The target is a RES domain-containing protein from Massilia, and the sequence used here may be a single domain of it. The binder is a nanobody, numbered sequentially along the chain shown rather than by an antibody scheme.

Target sequence: MRLWRIEQRKYALDKRCIGTTQFGGRWNPVGSPALYSSTSISLCALEKFVHLGFAPLPPLVLIAVDIPDSASIYVPNREDLPAGWDTLPTSRSAQAFGGAWIAAVTELAMKVPSVVVPEENNVVLNARHATYNRVRLSVAREFSFDKRLFEHA

Starting nanobody: QVQLVESGGGLVQAGGSLRLSCAASRRIYSNVTMAWFRQAPGKEREFVAKIDWGSGSTTYGDSVKGRFTISRDKGKNTVYLQMDSLKPEDTAVYYCAAGPALLARNTDTSYEYWGQGTQVTVSS

The two are predicted to dock like this:
Amino acid sequence: MRLWRIEQRKYALDKRCIGTTQFGGRWNPVGSPALYSSTSISLCALEKFVHLGFAPLPPLVLIAVDIPDSASIYVPNREDLPAGWDTLPTSRSAQAFGGAWIAAVTELAMKVPSVVVPEENNVVLNARHATYNRVRLSVAREFSFDKRLFEHA
Amino acid sequence: QVQLVESGGGLVQAGGSLRLSCAASRRIYSNVTMAWFRQAPGKEREFVAKIDWGSGSTTYGDSVKGRFTISRDKGKNTVYLQMDSLKPEDTAVYYCAAGPALLARNTDTSYEYWGQGTQVTVSS
């Protein structure tokens, strides 16, 4: 099963999740290691785009994330998601929900709705899960946004 | 690390005018919405106005419509709040905020970056 990330080249192949552990993410509190990915390249690009509001644009790469076909995947129902999971800039309730899932070490992956496109999903990988060492990262290519998305020079 | 810095706050008599500025430390792209919020002591943070950086489209809170005007200067990376016909009820700390235009709403939970705030006091 192939998933996608867009990230700075410096961090492209880093499975240690240092950034998300140090600062947290939408679905992980500080101290809980998680790797974030998207089900499609277009969703992945839009997720990155919405958070690039200020100059300069960082150099980015497209990253393929390969997980075993047998990987366990948790798919919470919308009714199971905490209230306020979609708040900005962060959601304490979403972080608590994901932190509990990471600590339980029950599945490799959790499929969650995107704040940007709620009908589509991101996939959070639990770096504490036993099968996480079988996750493979590879740089597919350099990635650039069309400059018209930001403004004409 | 983008920084938002408010200025132009102060003491003004009721019926008077004041102009707030918010300067961004980095160039703002067209996919950003800039907003003003305010918070009076003991109250929830209240939406005042927002402007889409790209299109210039504006939205106002009901309590300030017709009295306040939000505008932008793209060359200076600055958003302004012109406050006219000020009332004692407008007394608050005013905050500048920025967030993704696609996600921006009239709620503070839609915004990622915040200034430190500037005090506006309207005397009767």

The starting nanobody meets the target mainly through CDR1. Ile28 and Tyr29 lie along a target loop that includes Gly53, Phe54 and Ala55, while Ser30 and Asn31 reach the neighboring helical residues Phe49 and Phe150. CDR3 adds Pro100 and Leu102 against the target's Val50, and Glu112 hydrogen-bonds to its His51. Much of this surface is greasy, with exposed backbone between the side chains.

Structures and outcomes alike are computed: every change in binding described here is a prediction, not a measurement. Each trial is compared with the best design so far, the current lead.

### Trial 1: S30W, N31G and L102Q

With S30W, N31G and L102Q together, the interface with the target is plausibly more stable, and this variant becomes the current lead. Ser30 had hydrogen-bonded to the target's Phe150, and the side chain of Asn31 to the backbone of Phe49. Now Trp30 makes the side-chain bond to the Phe49 backbone and also covers Phe49, Val50, Leu52 and Phe150. Gly31 pairs backbone to backbone with Leu52, and Gln102 hydrogen-bonds to His51. The binder also shifts on the target. A large aromatic side chain probably suits this greasy patch better than a small polar one, but the three substitutions are not separated.

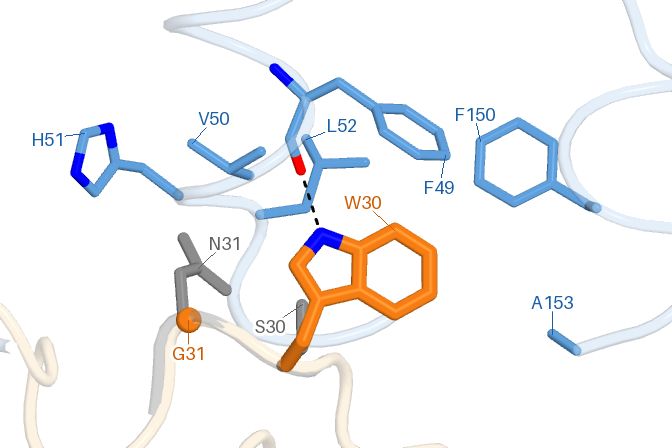
Close-up of S30W and N31G near the target's Phe49, Val50, Leu52 and Phe150, with the old side chains in gray, the new ones in orange and the target's residues in blue. In every panel, a dashed line is a polar contact in that particular model; only those that persist from model to model count as bonds in the text.

### Trial 2: V32E, L103M and T109V

It is binding to the target that is assessed for the V32E, L103M and T109V variant; it is predicted to bind far less strongly than the current lead, which stays. In the lead, Val32 sits against the target's Gly53 and Phe54, Leu103 against Phe23, and Thr109 only grazes Phe23. The model finds no reliable placement for the variant, so there are no new contacts to compare. Glu32 would bring a negative charge to a nonpolar spot, a likely problem, though the trial cannot assign blame among the three.

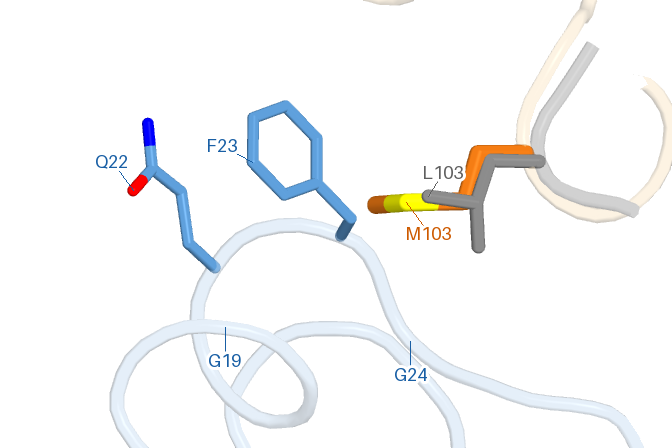
Close-up of L103M near the target's Gln22 and Phe23, with the variant laid onto the earlier design's pose.

### Trial 3: W30S

Carrying W30S, the binder forms an interaction with the target that is predicted to be far weaker than that of the current lead, so Trp30 stays. This single substitution puts back the starting residue while leaving Gly31 and Gln102 in place. Trp30 had spanned the target's Phe49, Val50, Leu52 and Phe150 and bonded to the Phe49 backbone; with Ser30, no dependable pose emerges. Serine is probably too small and polar to replace that coverage, which suggests that the lead now relies on its tryptophan.

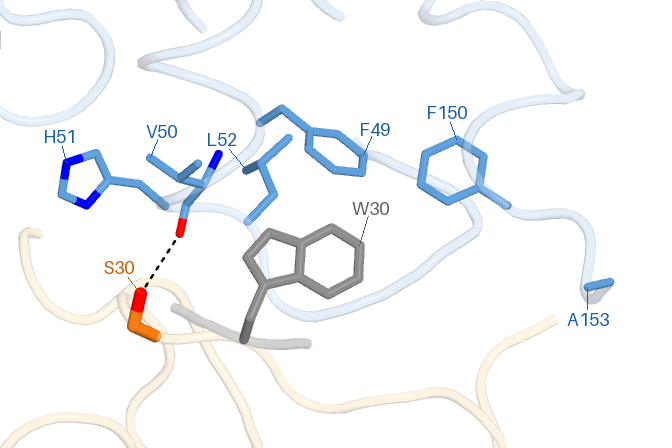
Close-up of W30S near the target's Phe49, Val50, Leu52 and Phe150.

### Trial 4: Y29K

The interface with the target after Y29K is plausibly much less stable, and the current lead is unchanged. Tyr29 lies against the target's Leu52, Gly53, Phe54, Ala55 and Phe150, and its backbone pairs with that of Gly53. For Lys29 the model offers no trustworthy arrangement. Lysine swaps an aromatic ring for a flexible, positively charged chain, and that charge is probably poorly served among mostly nonpolar neighbors.

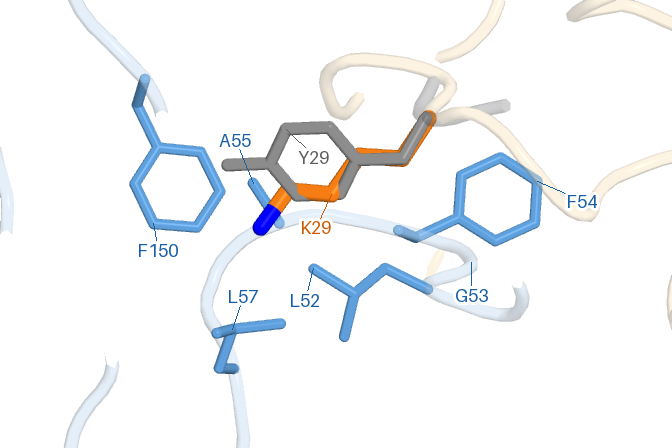
Close-up of Y29K near the target's Leu52, Gly53, Phe54, Ala55 and Phe150, with the variant laid onto the earlier design's pose.

### Trial 5: R26K, W30D and R105K

It is binding to the target that is assessed for the R26K, W30D and R105K variant; it is predicted to bind far less strongly than the current lead, and is dropped. Arg26 touches the target's Phe54 and Ala55, Trp30 covers the patch around Phe49, and Arg105 hydrogen-bonds to Gln95. None of the replacements can be placed with any certainty. R26K and R105K both keep a positive charge, whereas W30D trades a large aromatic for a small, negatively charged side chain. That makes W30D the likeliest culprit, though it was not tried alone.

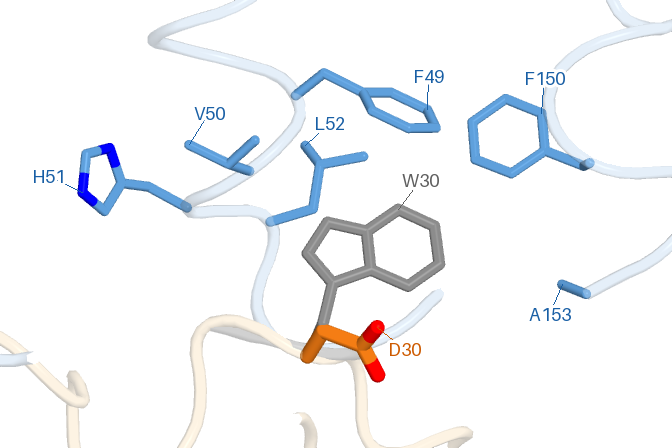
Close-up of W30D near the target's Phe49, Val50, Leu52 and Phe150, with the variant laid onto the earlier design's pose.

### Trial 6: Y29E

Carrying Y29E, the binder forms an interaction with the target that is predicted to be far weaker than that of the current lead, which remains in place. The contacts at stake are those of Tyr29 in Trial 4: the stretch from Leu52 to Ala55, plus Phe150. Once more the model does not settle on a pose. Glutamate carries the opposite charge to lysine, yet fares just as badly in outline, so the likely difficulty is placing any charge here rather than its sign.

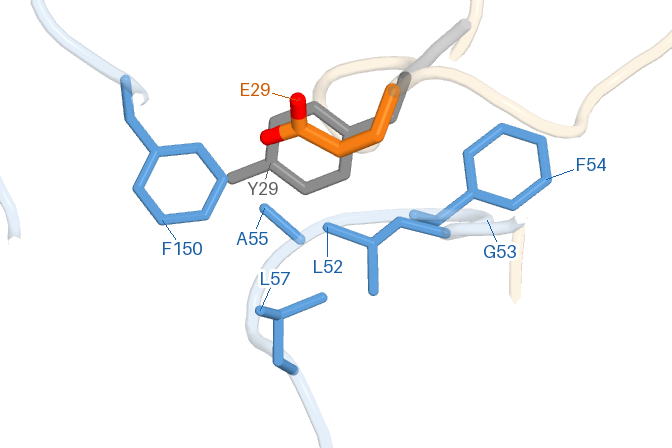
Close-up of Y29E near the target's Leu52, Gly53, Phe54, Ala55 and Phe150.

### Trial 7: Y29L

The interface with the target after Y29L is plausibly much more stable, and the variant becomes the current lead. Leu29 stays against the target's Leu52, Gly53, Phe54 and Ala55 and keeps the backbone pairing with Gly53. It gives up the tyrosine's contact with Phe150, and the binder's Ala98 no longer touches Phe54. Leucine is nonpolar, which fits its surroundings, but the contacts listed shrink rather than grow, so they do not explain so large a predicted gain.

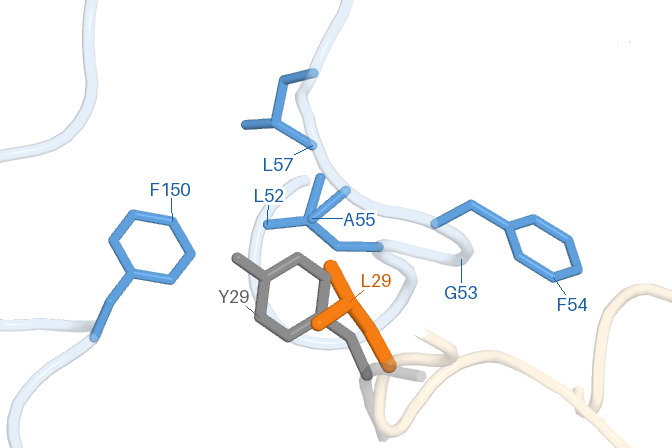
Close-up of Y29L near the target's Leu52, Gly53, Phe54, Ala55 and Phe150.

### Trial 8: R26K

It is binding to the target that is assessed for the R26K variant; it is predicted to bind about as strongly as the current lead, which therefore keeps Arg26. The arginine side chain rests on the target's Phe54 and hydrogen-bonds to the backbone of Pro56. Lys26 keeps the Phe54 contact but loses that bond. Both residues are long and positively charged, which may be why the exchange costs so little.

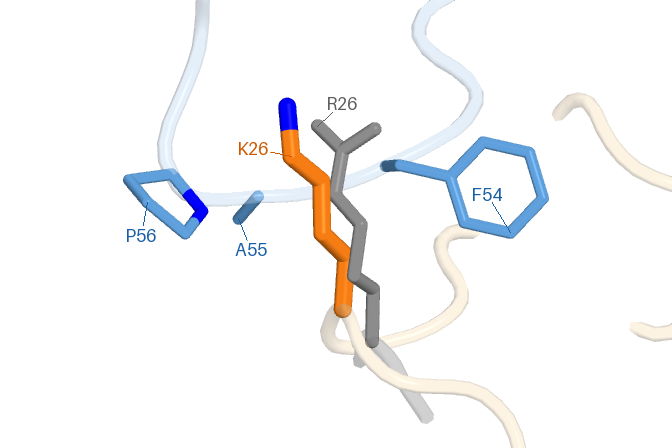
Close-up of R26K near the target's Phe54, Ala55 and Pro56.

### Trial 9: R26K, G54A and T109S

Carrying R26K, G54A and T109S, the binder forms an interaction with the target that is predicted to roughly match that of the current lead, so nothing is carried forward. Lys26 again gives up the bond to the Pro56 backbone, this time touching Ala55 as well as Phe54. The binder's residue 54, in CDR2, has no lasting contact with the target before or after, and residue 109 merely brushes Phe23 in both versions. Small changes at the margin of the interface would be expected to matter little.

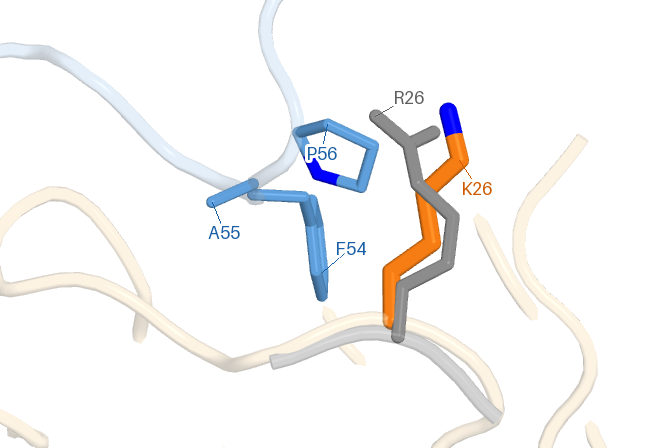
Close-up of R26K near the target's Phe54, Ala55 and Pro56.

### Trial 10: L29Y, W30S and Q102L

The interface with the target after L29Y, W30S and Q102L is plausibly much less stable, and the current lead stands. All three positions return to their starting residues. At stake are Leu29's contacts along Leu52 to Ala55, Trp30's broad coverage around Phe49, and Gln102's hydrogen bond to His51. The modelled complex has no dependable pose. Losing the large aromatic at position 30 probably contributes, since W30S alone did badly in an earlier lead, but the shares of the three remain unknown.

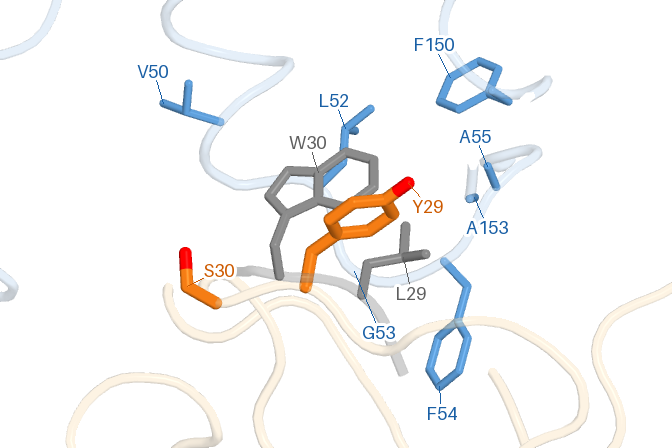
Close-up of L29Y and W30S near the target's Val50, Leu52, Gly53, Phe54, Ala55 and Phe150.

### Trial 11: R26K, A101L and A104P

It is binding to the target that is assessed for the R26K, A101L and A104P variant; it is predicted to bind more strongly than the current lead, and replaces it. Lys26 sits on the target's Phe54 and Ala55. Ala101 had only grazed Pro89 and Thr90, whereas Leu101 rests firmly on Pro89. Residue 104 has no lasting contact as proline. Elsewhere in CDR3, Pro100 gains Phe23 and Leu103 gains Thr90 and Ser91, while Gln102 lets go of His51. R26K alone was neutral in the previous lead, so the gain probably involves the CDR3 pair, perhaps through leucine's larger nonpolar surface.

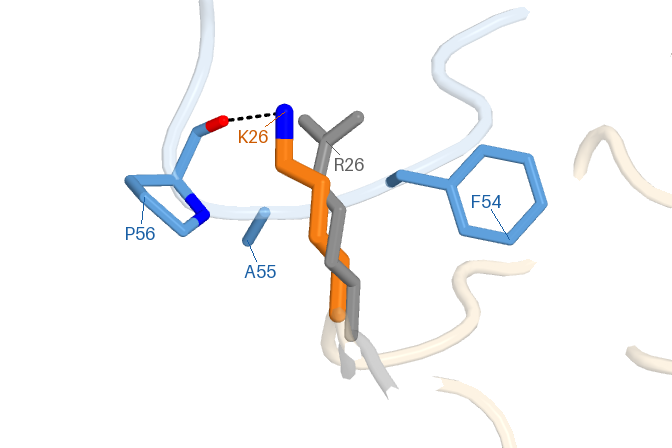
Close-up of R26K near the target's Phe54, Ala55 and Pro56.

### Trial 12: W30F, L103Q and S110Y

Carrying W30F, L103Q and S110Y, the binder forms an interaction with the target that is predicted to be far weaker than that of the current lead, which is kept. Phe30 touches only Phe49, losing Val50, Leu52, Phe150 and the bond to the Phe49 backbone. Leu103 had lain against Thr90, Ser91, Arg92 and Gln95; Gln103 instead hydrogen-bonds to Gln95 and the Phe23 backbone and touches Val30, as does Tyr110. The new polar bonds evidently do not make up the predicted loss. Phenylalanine is aromatic but smaller than tryptophan and cannot hydrogen-bond through its side chain, a plausible part of the trouble.

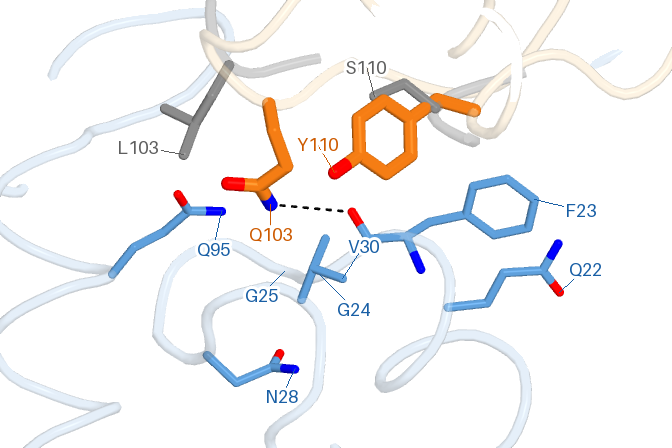
Close-up of L103Q and S110Y near the target's Gln22, Phe23, Val30 and Gln95.

### Trial 13: W30Y, S57I and P104S

The interface with the target after W30Y, S57I and P104S is plausibly much less stable, and the current lead is retained. Tyr30 reaches Phe49 and Val50 but no longer Leu52 or Phe150 with its side chain, and the side-chain bond to the Phe49 backbone is gone. Its backbone now pairs with Leu52 and Gly53, while Gly31's pairing moves from Leu52 to Val50. Residues 57 and 104 have no lasting contact in either version, so W30Y is the more likely source of the loss: tyrosine is aromatic, but smaller than tryptophan.

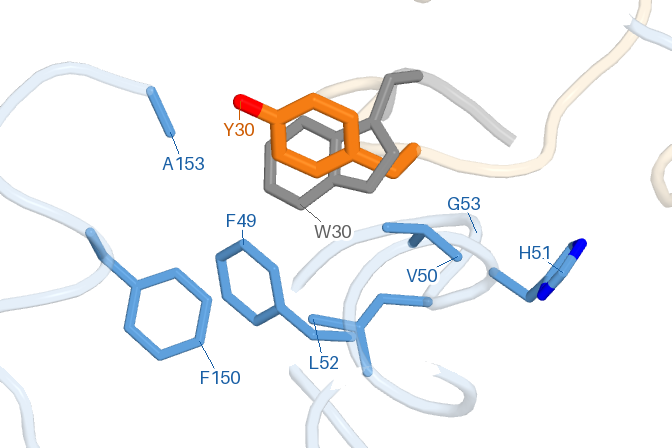
Close-up of W30Y near the target's Phe49, Val50, Leu52, Gly53 and Phe150.

### Trial 14: G31I, P100L and Y111E

It is binding to the target that is assessed for the G31I, P100L and Y111E variant; it is predicted to bind far less strongly than the current lead, which is unchanged. Gly31 pairs through its backbone with the target's Leu52, Pro100 rests on Phe23, and Tyr111 just reaches Phe23. The variant yields no reliable pose. Isoleucine adds bulk where glycine has no side chain, and Glu111 adds a charge near an aromatic ring; either could hurt, and the trial does not tell them apart.

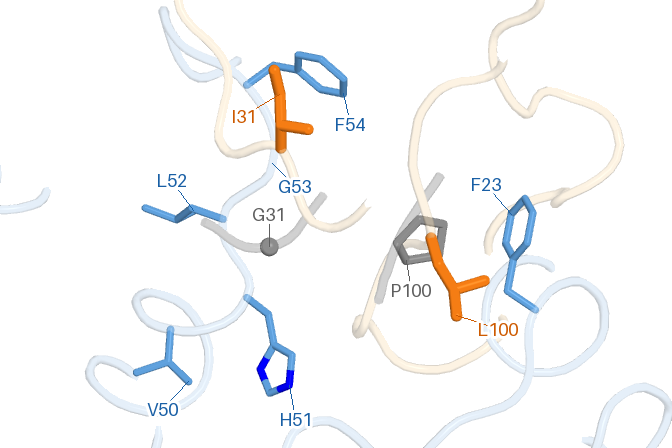
Close-up of G31I and P100L near the target's Phe23, Val50, Leu52 and Gly53, with the variant laid onto the earlier design's pose.

### Trial 15: L29Y, P104Y and E112I

Carrying L29Y, P104Y and E112I, the binder forms an interaction with the target that is predicted to be far weaker than that of the current lead, which is not replaced. Tyr29 regains Phe150 and adds Leu57, and Tyr104 touches Arg92 and Gln95 and bonds to the Arg92 backbone. Ile112 stays on Phe23, as Glu112 did, but Trp30 loses Phe150. On balance the contacts increase, so they do not explain the result.

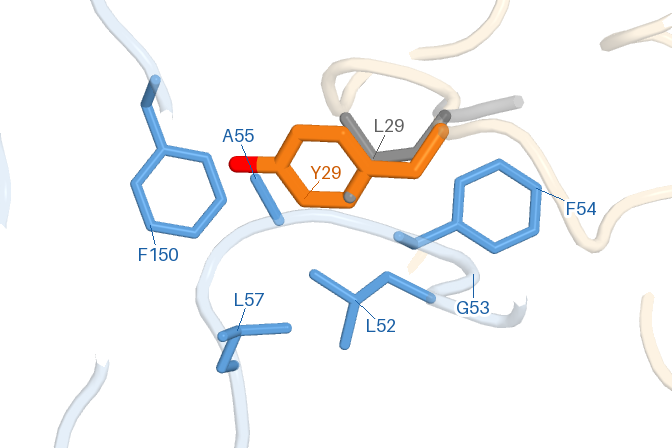
Close-up of L29Y near the target's Leu52, Gly53, Phe54, Ala55 and Phe150.

### The final design and what this target wants

The best design is the one from Trial 11, predicted to bind far more strongly than the starting nanobody.

Final nanobody: QVQLVESGGGLVQAGGSLRLSCAASKRILWGVTMAWFRQAPGKEREFVAKIDWGSGSTTYGDSVKGRFTISRDKGKNTVYLQMDSLKPEDTAVYYCAAGPLQLPRNTDTSYEYWGQGTQVTVSS

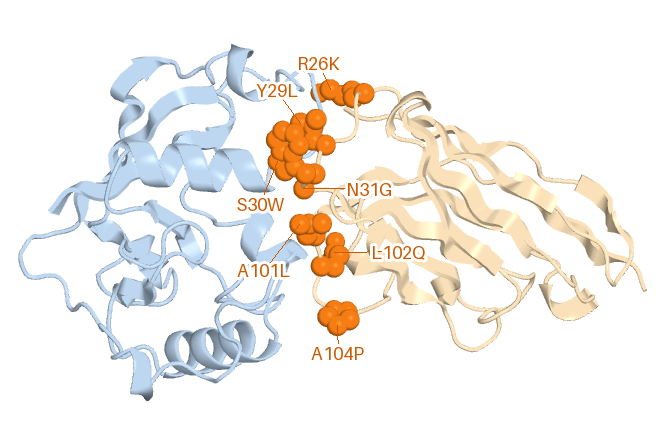
The whole final complex, with the target in pale blue, the binder in pale orange and the side chains that differ from the start shown as orange spheres.

The predictions favor a CDR1 that is nonpolar at its center. Position 30 wants tryptophan, which covers the target's Phe49, Val50, Leu52 and Phe150 and bonds to the Phe49 backbone. Serine fails there alone, and aspartate, phenylalanine and tyrosine all appear in losing combinations. Position 29 wants leucine against Leu52 to Ala55: lysine and glutamate fail alone, and tyrosine is the weaker choice in the direct comparison.

Around these two, the advice is softer. Position 26 accepts arginine or lysine about equally. Glycine at 31 and valine at 32 look worth keeping, though their replacements were tried only in company. In CDR3, Pro100 on Phe23, Leu101 on Pro89 and Leu103 along Thr90 to Gln95 support a nonpolar contact surface, again without single-substitution proof. Above all, the predictions advise against placing charge at position 29 or shrinking the tryptophan at 30, and they warn that extra contacts alone do not guarantee a better design.